# Fitting a minibinder to a bacterial hydrogenase maturation protease

How does a small protein cover an oily surface without stranding the charges around it? This site on a bacterial hydrogenase maturation protease poses that problem, with helical leucines and isoleucines lying beside aspartates and exposed backbone.

Target sequence: MLIVGLGNILLKDEGIGVHIAKELQKQNLPGNVEVIDGGTAGLDVLLSAIDVDKLVIIDAFRAGKKPGNIYKISLNNKQKDRLIQIFSQETISKISLHQVGLLDALSIAEKINIAPEEIVIIGVEPAEIDCGLELTEPVMRKVPQIISKVLEEIKDAIHTK

Starting binder, 63 residues: SEYERALRELRELEDALRDPEEREIVRFMIELLQRAHRNFPREVLRRIAEKLAKARREIKARQ

Predicted starting complex, target first:
Amino acid sequence: MLIVGLGNILLKDEGIGVHIAKELQKQNLPGNVEVIDGGTAGLDVLLSAIDVDKLVIIDAFRAGKKPGNIYKISLNNKQKDRLIQIFSQETISKISLHQVGLLDALSIAEKINIAPEEIVIIGVEPAEIDCGLELTEPVMRKVPQIISKVLEEIKDAIHTK
Amino acid sequence: SEYERALRELRELEDALRDPEEREIVRFMIELLQRAHRNFPREVLRRIAEKLAKARREIKARQ
Repeated sequence: MLIVGLGNILLKDEGIGVHIAKELQKQNLPGNVEVIDGGTAGLDVLLSAIDVDKLVIIDAFRAGKKPGNIYKISLNNKQKDRLIQIFSQETISKISLHQVGLLDALSIAEKINIAPEEIVIIGVEPAEIDCGLELTEPVMRKVPQIISKVLEEIKDAIHTK
Repeated sequence: SEYERALRELRELEDALRDPEEREIVRFMIELLQRAHRNFPREVLRRIAEKLAKARREIKARQ
């Protein structure tokens, strides 16, 4: 299982995925779980992504809800249009540019059966995306809940055979 | 080496593919592997090579 945090830590809440990845790296995780700080170079994790059966992506995701809202989108290889439905033209402007390239690459990899069997996107609604090194308070308060959501995916991976 | 095996499997997968976008992704993975293979444990490279070989066999069976 691979967990990838994406985002730019120089832009307040846009860095939430990286902040969560760094917190998870401090924890004792099962030996079959790897956590990567993917930063803004999400496509560079493509080789690591094809090594695993389950990929969890953590990133900022603006869908017009309350700041700090946590989204979960679960995809598996049995869902034909799973990745295309996430990236409608109207949604692209709301998604971090860093994950668009990776998800496009994974949709192509799925056509040739090298994509992970399960892809989970954990998105966090930002309050602000501006120059700054700190998460906003609404997003910071949700950090324990975001971590809990990611840890649930580790437990599910252990039970899935 | 497991690096050389993984690189060979990527090249053979590229050769088996006809779709330009699929070939481009595999070509990008070749470049990634050449640049960063030392960051990968040998066991990871072995699993990647095995997954790529399986994918190549499945593509040929469908064509």

All structures and binding outcomes here come from computed models, with nothing measured. Each variant carries one binder mutation and is compared with the template, the best design so far. The template changes only where stated.

## Helix 2 and the hydrophobic patch

What happens on changing Met29 to Ile? Predicted affinity holds steady. Methionine lies against the target's Leu46, Leu47 and Ile114, whereas isoleucine meets Ile50. The patch seems to accept either nonpolar side chain.

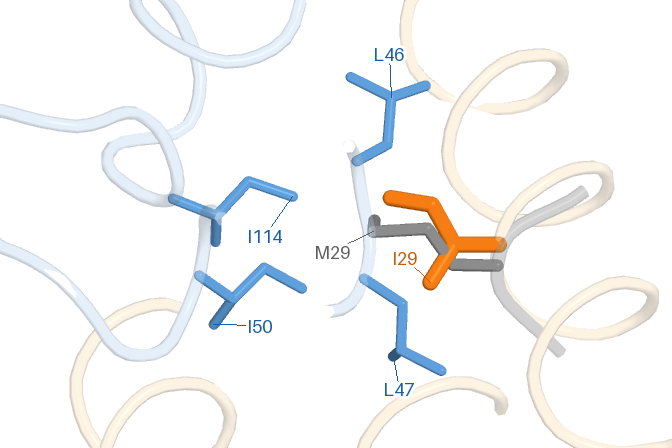
Met29 to Ile near the target's Leu46, Leu47, Ile50 and Ile114, with the old side chain gray, the new one orange and target residues blue. Throughout, dashed lines are the polar contacts of just the one model drawn; the text counts only contacts that most of the models share.

How does Glu21 to Phe fare? It is expected to hurt. Both side chains only graze the target's Ile108, so the ring finds little to cover. The contacts do not explain the loss.

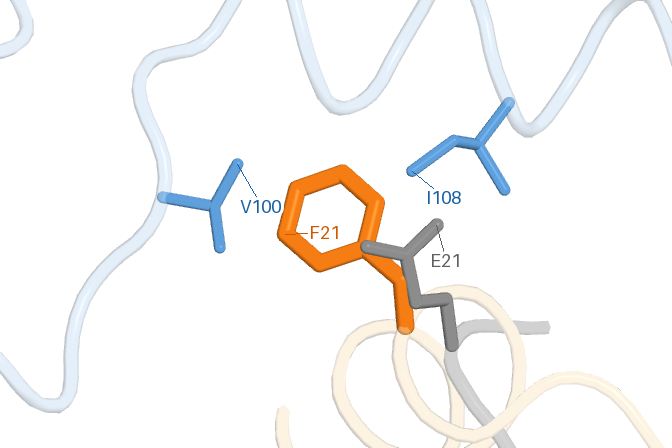
Glu21 to Phe, with the target's Val100 and Ile108.

What about Glu22 to Asp? Predicted affinity falls sharply. Glutamate rests on the target's Ile108 and Ile112, presumably through its methylene groups, and aspartate has one fewer. This variant cannot be placed reliably, so its contacts are unknown.

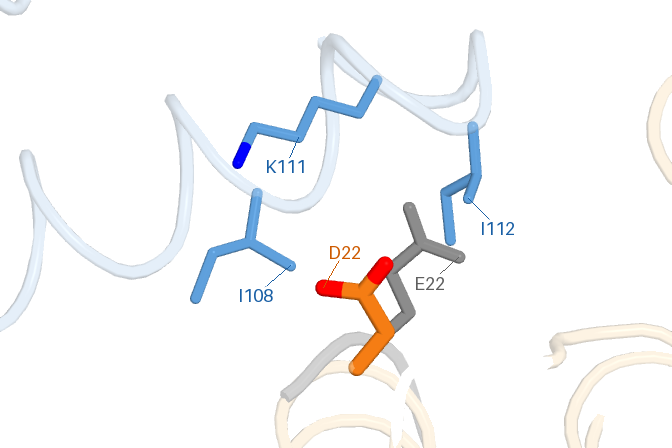
Glu22 to Asp, laid onto the earlier design's pose, with the target's Ile108, Lys111 and Ile112.

What does Ile25 to Leu do? Predicted affinity rises, and this variant becomes the template. Leucine keeps isoleucine's contacts with the target's Ala105 and Ile108 and adds Ala109. Branching farther from the backbone probably fits the shallow surface around these alanines better.

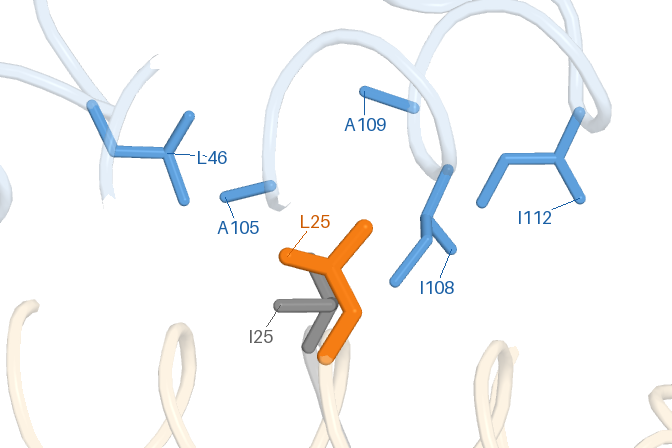
Ile25 to Leu, with the target's Leu46, Ala105, Ile108, Ala109 and Ile112.

## Along helix 3

Does Ala55 to Gly matter? It is expected to hurt badly. Alanine only brushes the target's Ile112 and Ile114, and glycine brushes these and Asn113. Contacts explain little here, but glycine's flexibility may destabilize the binder's helix.

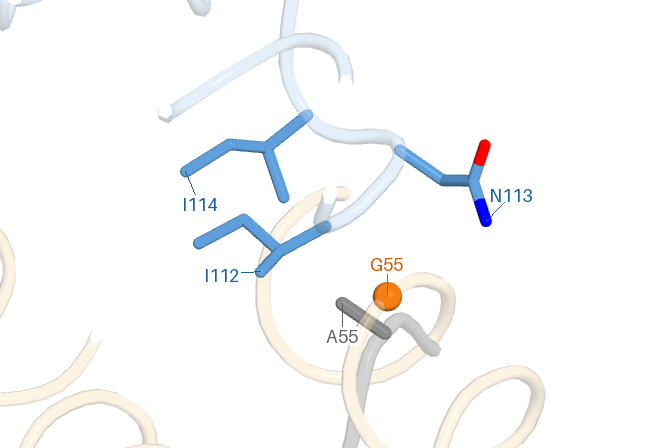
Ala55 to Gly, with the target's Ile112, Asn113 and Ile114.

What follows from Val44 to Lys? The mutation is expected to help, and it joins Leu25 in the template. Valine simply leans on the target's Asp51. Lysine forms a salt bridge with it, lies against Ser48 and hydrogen-bonds to that serine's backbone. A long, positive side chain appears better matched to this acidic edge.

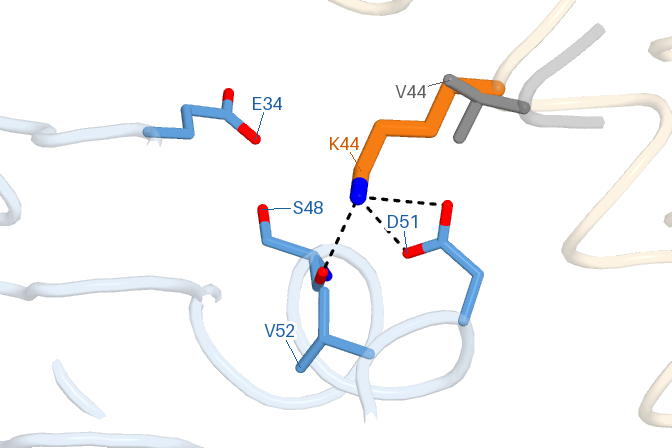
Val44 to Lys, with the target's Glu34, Ser48, Asp51 and Val52.

And Arg47 to Tyr? Predicted affinity drops. Arginine packs against the target's Asp51 and pairs with its charge, while tyrosine makes no lasting contact. Losing touch with this edge is the likely cost.

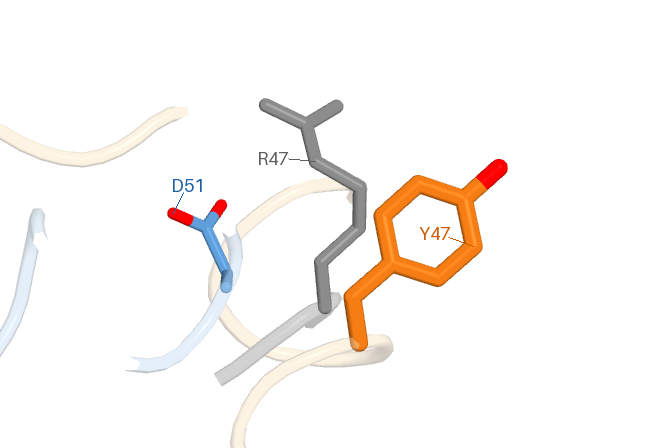
Arg47 to Tyr, with the target's Asp51.

What comes of Ile48 to Thr? Predicted binding is much the same. Threonine, also branched near the backbone, still touches the target's Ile50. The binder's Leu52 now reaches Ile50 too, perhaps offsetting the smaller side chain.

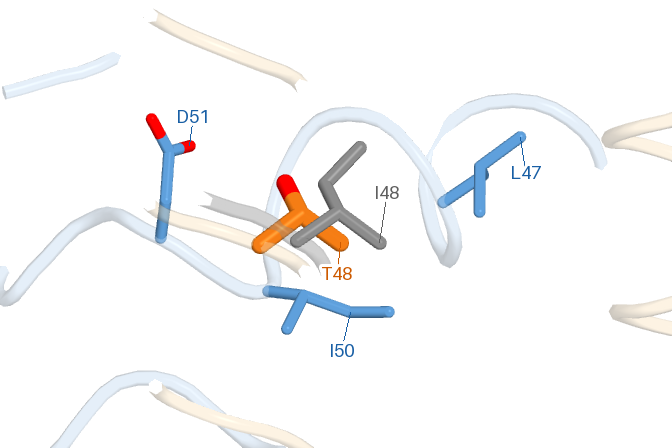
Ile48 to Thr, with the target's Leu47, Ile50 and Asp51.

## Around the target's Leu47 and Asp51

How does Leu32 to Tyr compare? No real change in affinity is expected. Both residues cover the target's Asp44 and Leu47. Elsewhere, gains and losses may cancel: the binder's Ile48 picks up packing, while its Arg35 loses a salt bridge to Asp44.

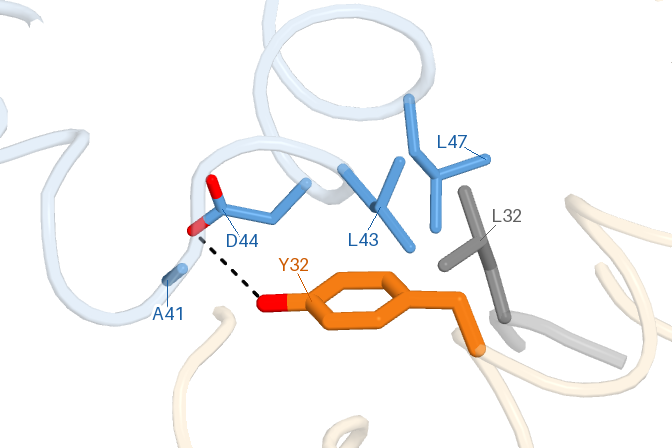
Leu32 to Tyr, with the target's Ala41, Leu43, Asp44 and Leu47.

What about Arg47 to Lys? Predicted affinity stays level. Lysine still lies against the target's Asp51, though without arginine's salt bridge. Taken with the tyrosine variant, this suggests that a flexible, positive side chain near Asp51 is enough.

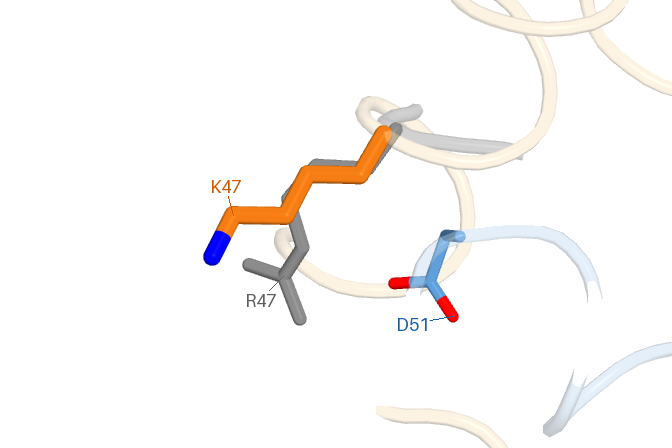
Arg47 to Lys, with the target's Asp51.

What does Phe40 to Met do in the binder's loop? It is expected to make little difference. Methionine takes over the ring's contact with the target's Leu47, so aromaticity seems unnecessary. The binder's Lys44 also loses its salt bridge to Asp51, with no net predicted cost.

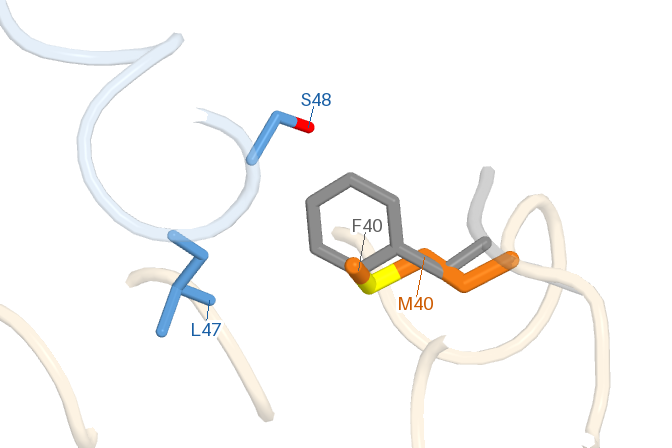
Phe40 to Met, with the target's Leu47 and Ser48.

## Facing the target's Ala105 to Asn113

How does Glu22 to Asp fare in a template containing Leu25 and Lys44? It is again expected to hurt, though less severely. Aspartate keeps the contacts with the target's Ile108 and Ile112, and both it and the binder's Asp19 form salt bridges with Lys111. These contacts do not account for the loss, though the shorter chain may cover the isoleucines less well.

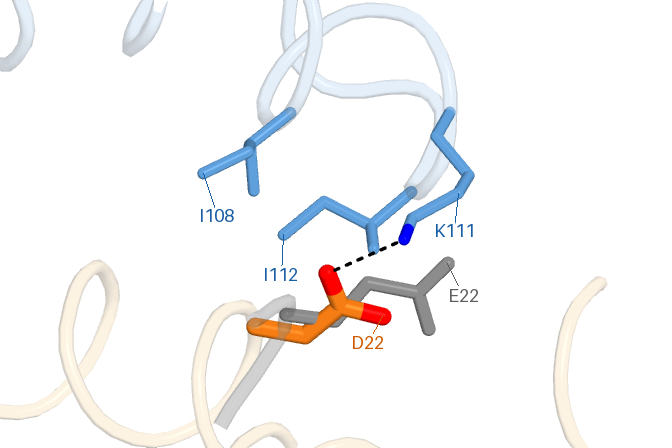
Glu22 to Asp, with the target's Ile108, Lys111 and Ile112.

Does Glu58 to His change anything? Predicted affinity hardly moves. Glutamate hydrogen-bonds to the target's Asn113, whereas histidine rests against it. That particular bond appears replaceable.

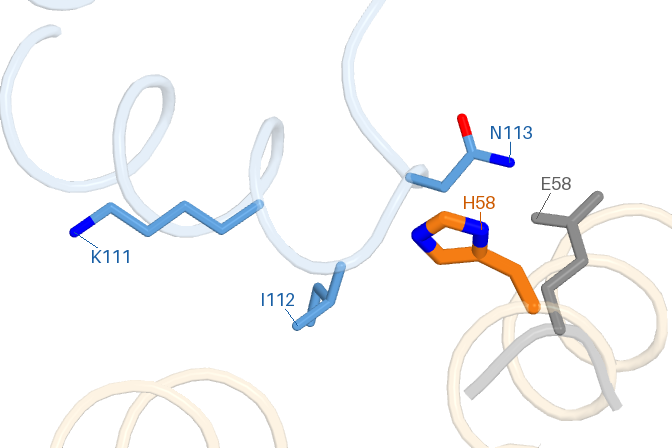
Glu58 to His, with the target's Lys111, Ile112 and Asn113.

What happens with Leu25 to Gln? Predicted affinity falls steeply. Glutamine still packs against the target's Ala105 and Ile108, but gives up leucine's packing on Ala109 and hydrogen-bonds to the backbone of both alanines. Those bonds probably cannot repay the cost of taking an amide out of water and into an oily patch.

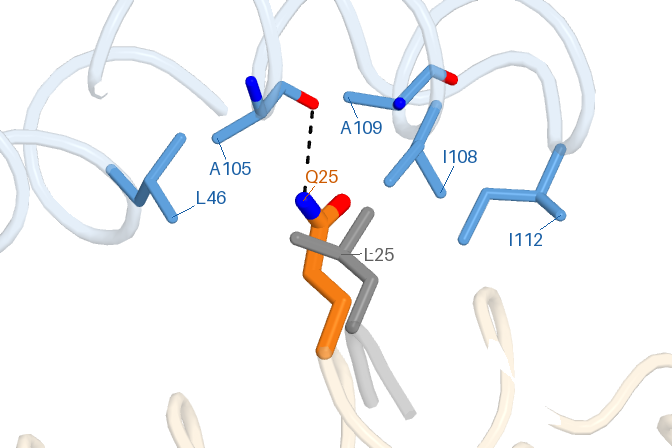
Leu25 to Gln, with the target's Leu46, Ala105, Ile108, Ala109 and Ile112.

## The ends of the interface

What does Ala36 to Gln do in helix 2? It is expected to help, and the template takes it on. Alanine has no stable contact, while glutamine reaches the backbone of the target's Asp44 with a hydrogen bond. Here the amide likely adds an interaction without displacing any nonpolar packing.

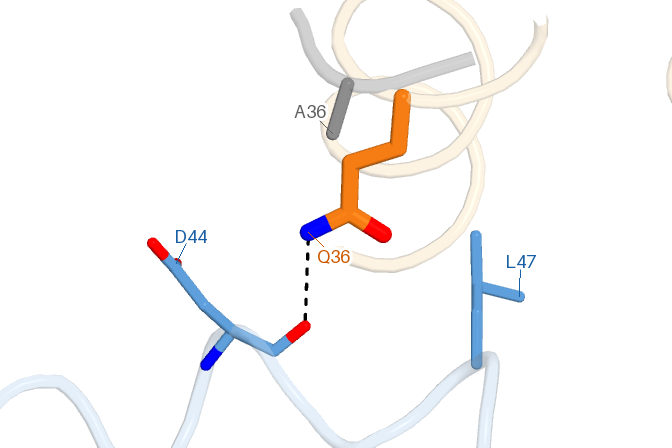
Ala36 to Gln, with the target's Asp44 and Leu47.

And Arg62 to Tyr, at the end of helix 3? Predicted binding is essentially unchanged. Arginine only skims the target's Lys111 and Asn113, and tyrosine makes no persistent contact, so this position seems to contribute little.

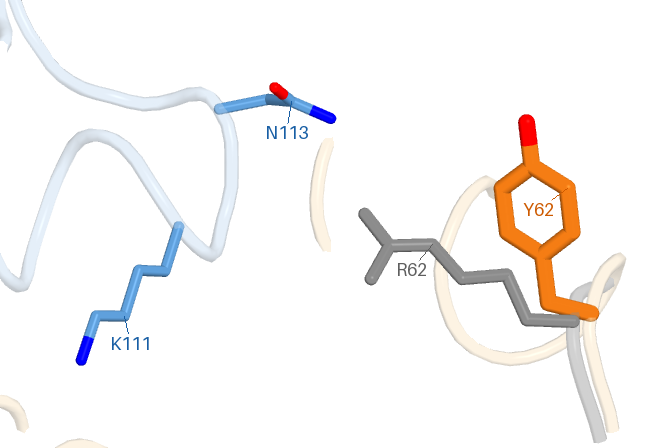
Arg62 to Tyr, with the target's Lys111 and Asn113.

What comes of Phe40 to Glu? A large fall in affinity is predicted. Phenylalanine covers the target's Leu47, but the glutamate variant yields no trustworthy arrangement to inspect. Since methionine is tolerated, the likely trouble is a negative charge facing a leucine, with the target's aspartates nearby.

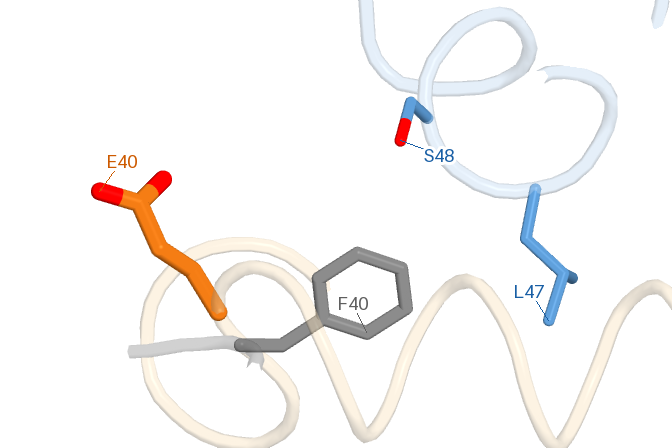
Phe40 to Glu, laid onto the earlier design's pose, with the target's Leu47 and Ser48.

## What this target wants

The best design combines Ile25 to Leu, Val44 to Lys and Ala36 to Gln. It is predicted to bind far better than the start, through a confidently modelled interface in which the binder's Lys44 also pairs with the target's Glu34.

Final binder: SEYERALRELRELEDALRDPEERELVRFMIELLQRQHRNFPREKLRRIAEKLAKARREIKARQ

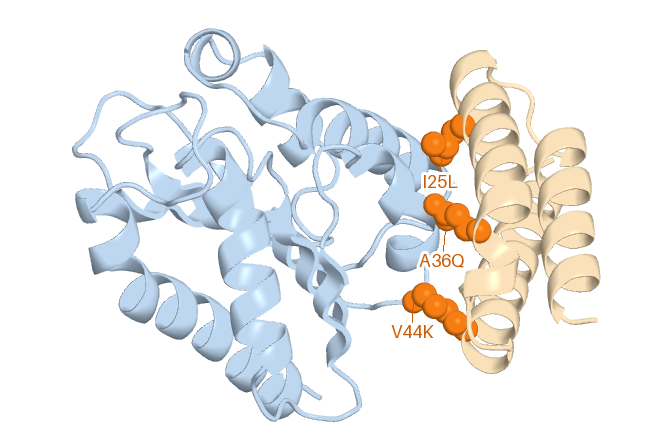
The final complex, with the target pale blue, the binder pale orange and side chains that differ from the start as orange spheres.

The predictions favor a nonpolar center. Binder position 25 does best with leucine against the target's Ala105, Ile108 and Ala109. Positions 29, 32 and 40 cover the patch around the target's Leu47 and Ile50, and accept some changes of shape. The binder's Leu17, Phe28, Leu33 and Ile59 add packing, though they are untested.

At the edges, the predictions favor long polar side chains: lysine at 44 and arginine or lysine at 47 beside the target's Asp51, glutamine at 36 for the backbone of Asp44, and glutamate at 22 across Ile108 and Ile112. Binder positions 48, 58 and 62 tolerate the mutations tried.

They disfavor glutamine at 25, glutamate at 40, aspartate at 22, glycine at 55, phenylalanine at 21 and tyrosine at 47. New hydrogen bonds and salt bridges seem to pay when they leave the nonpolar cover intact.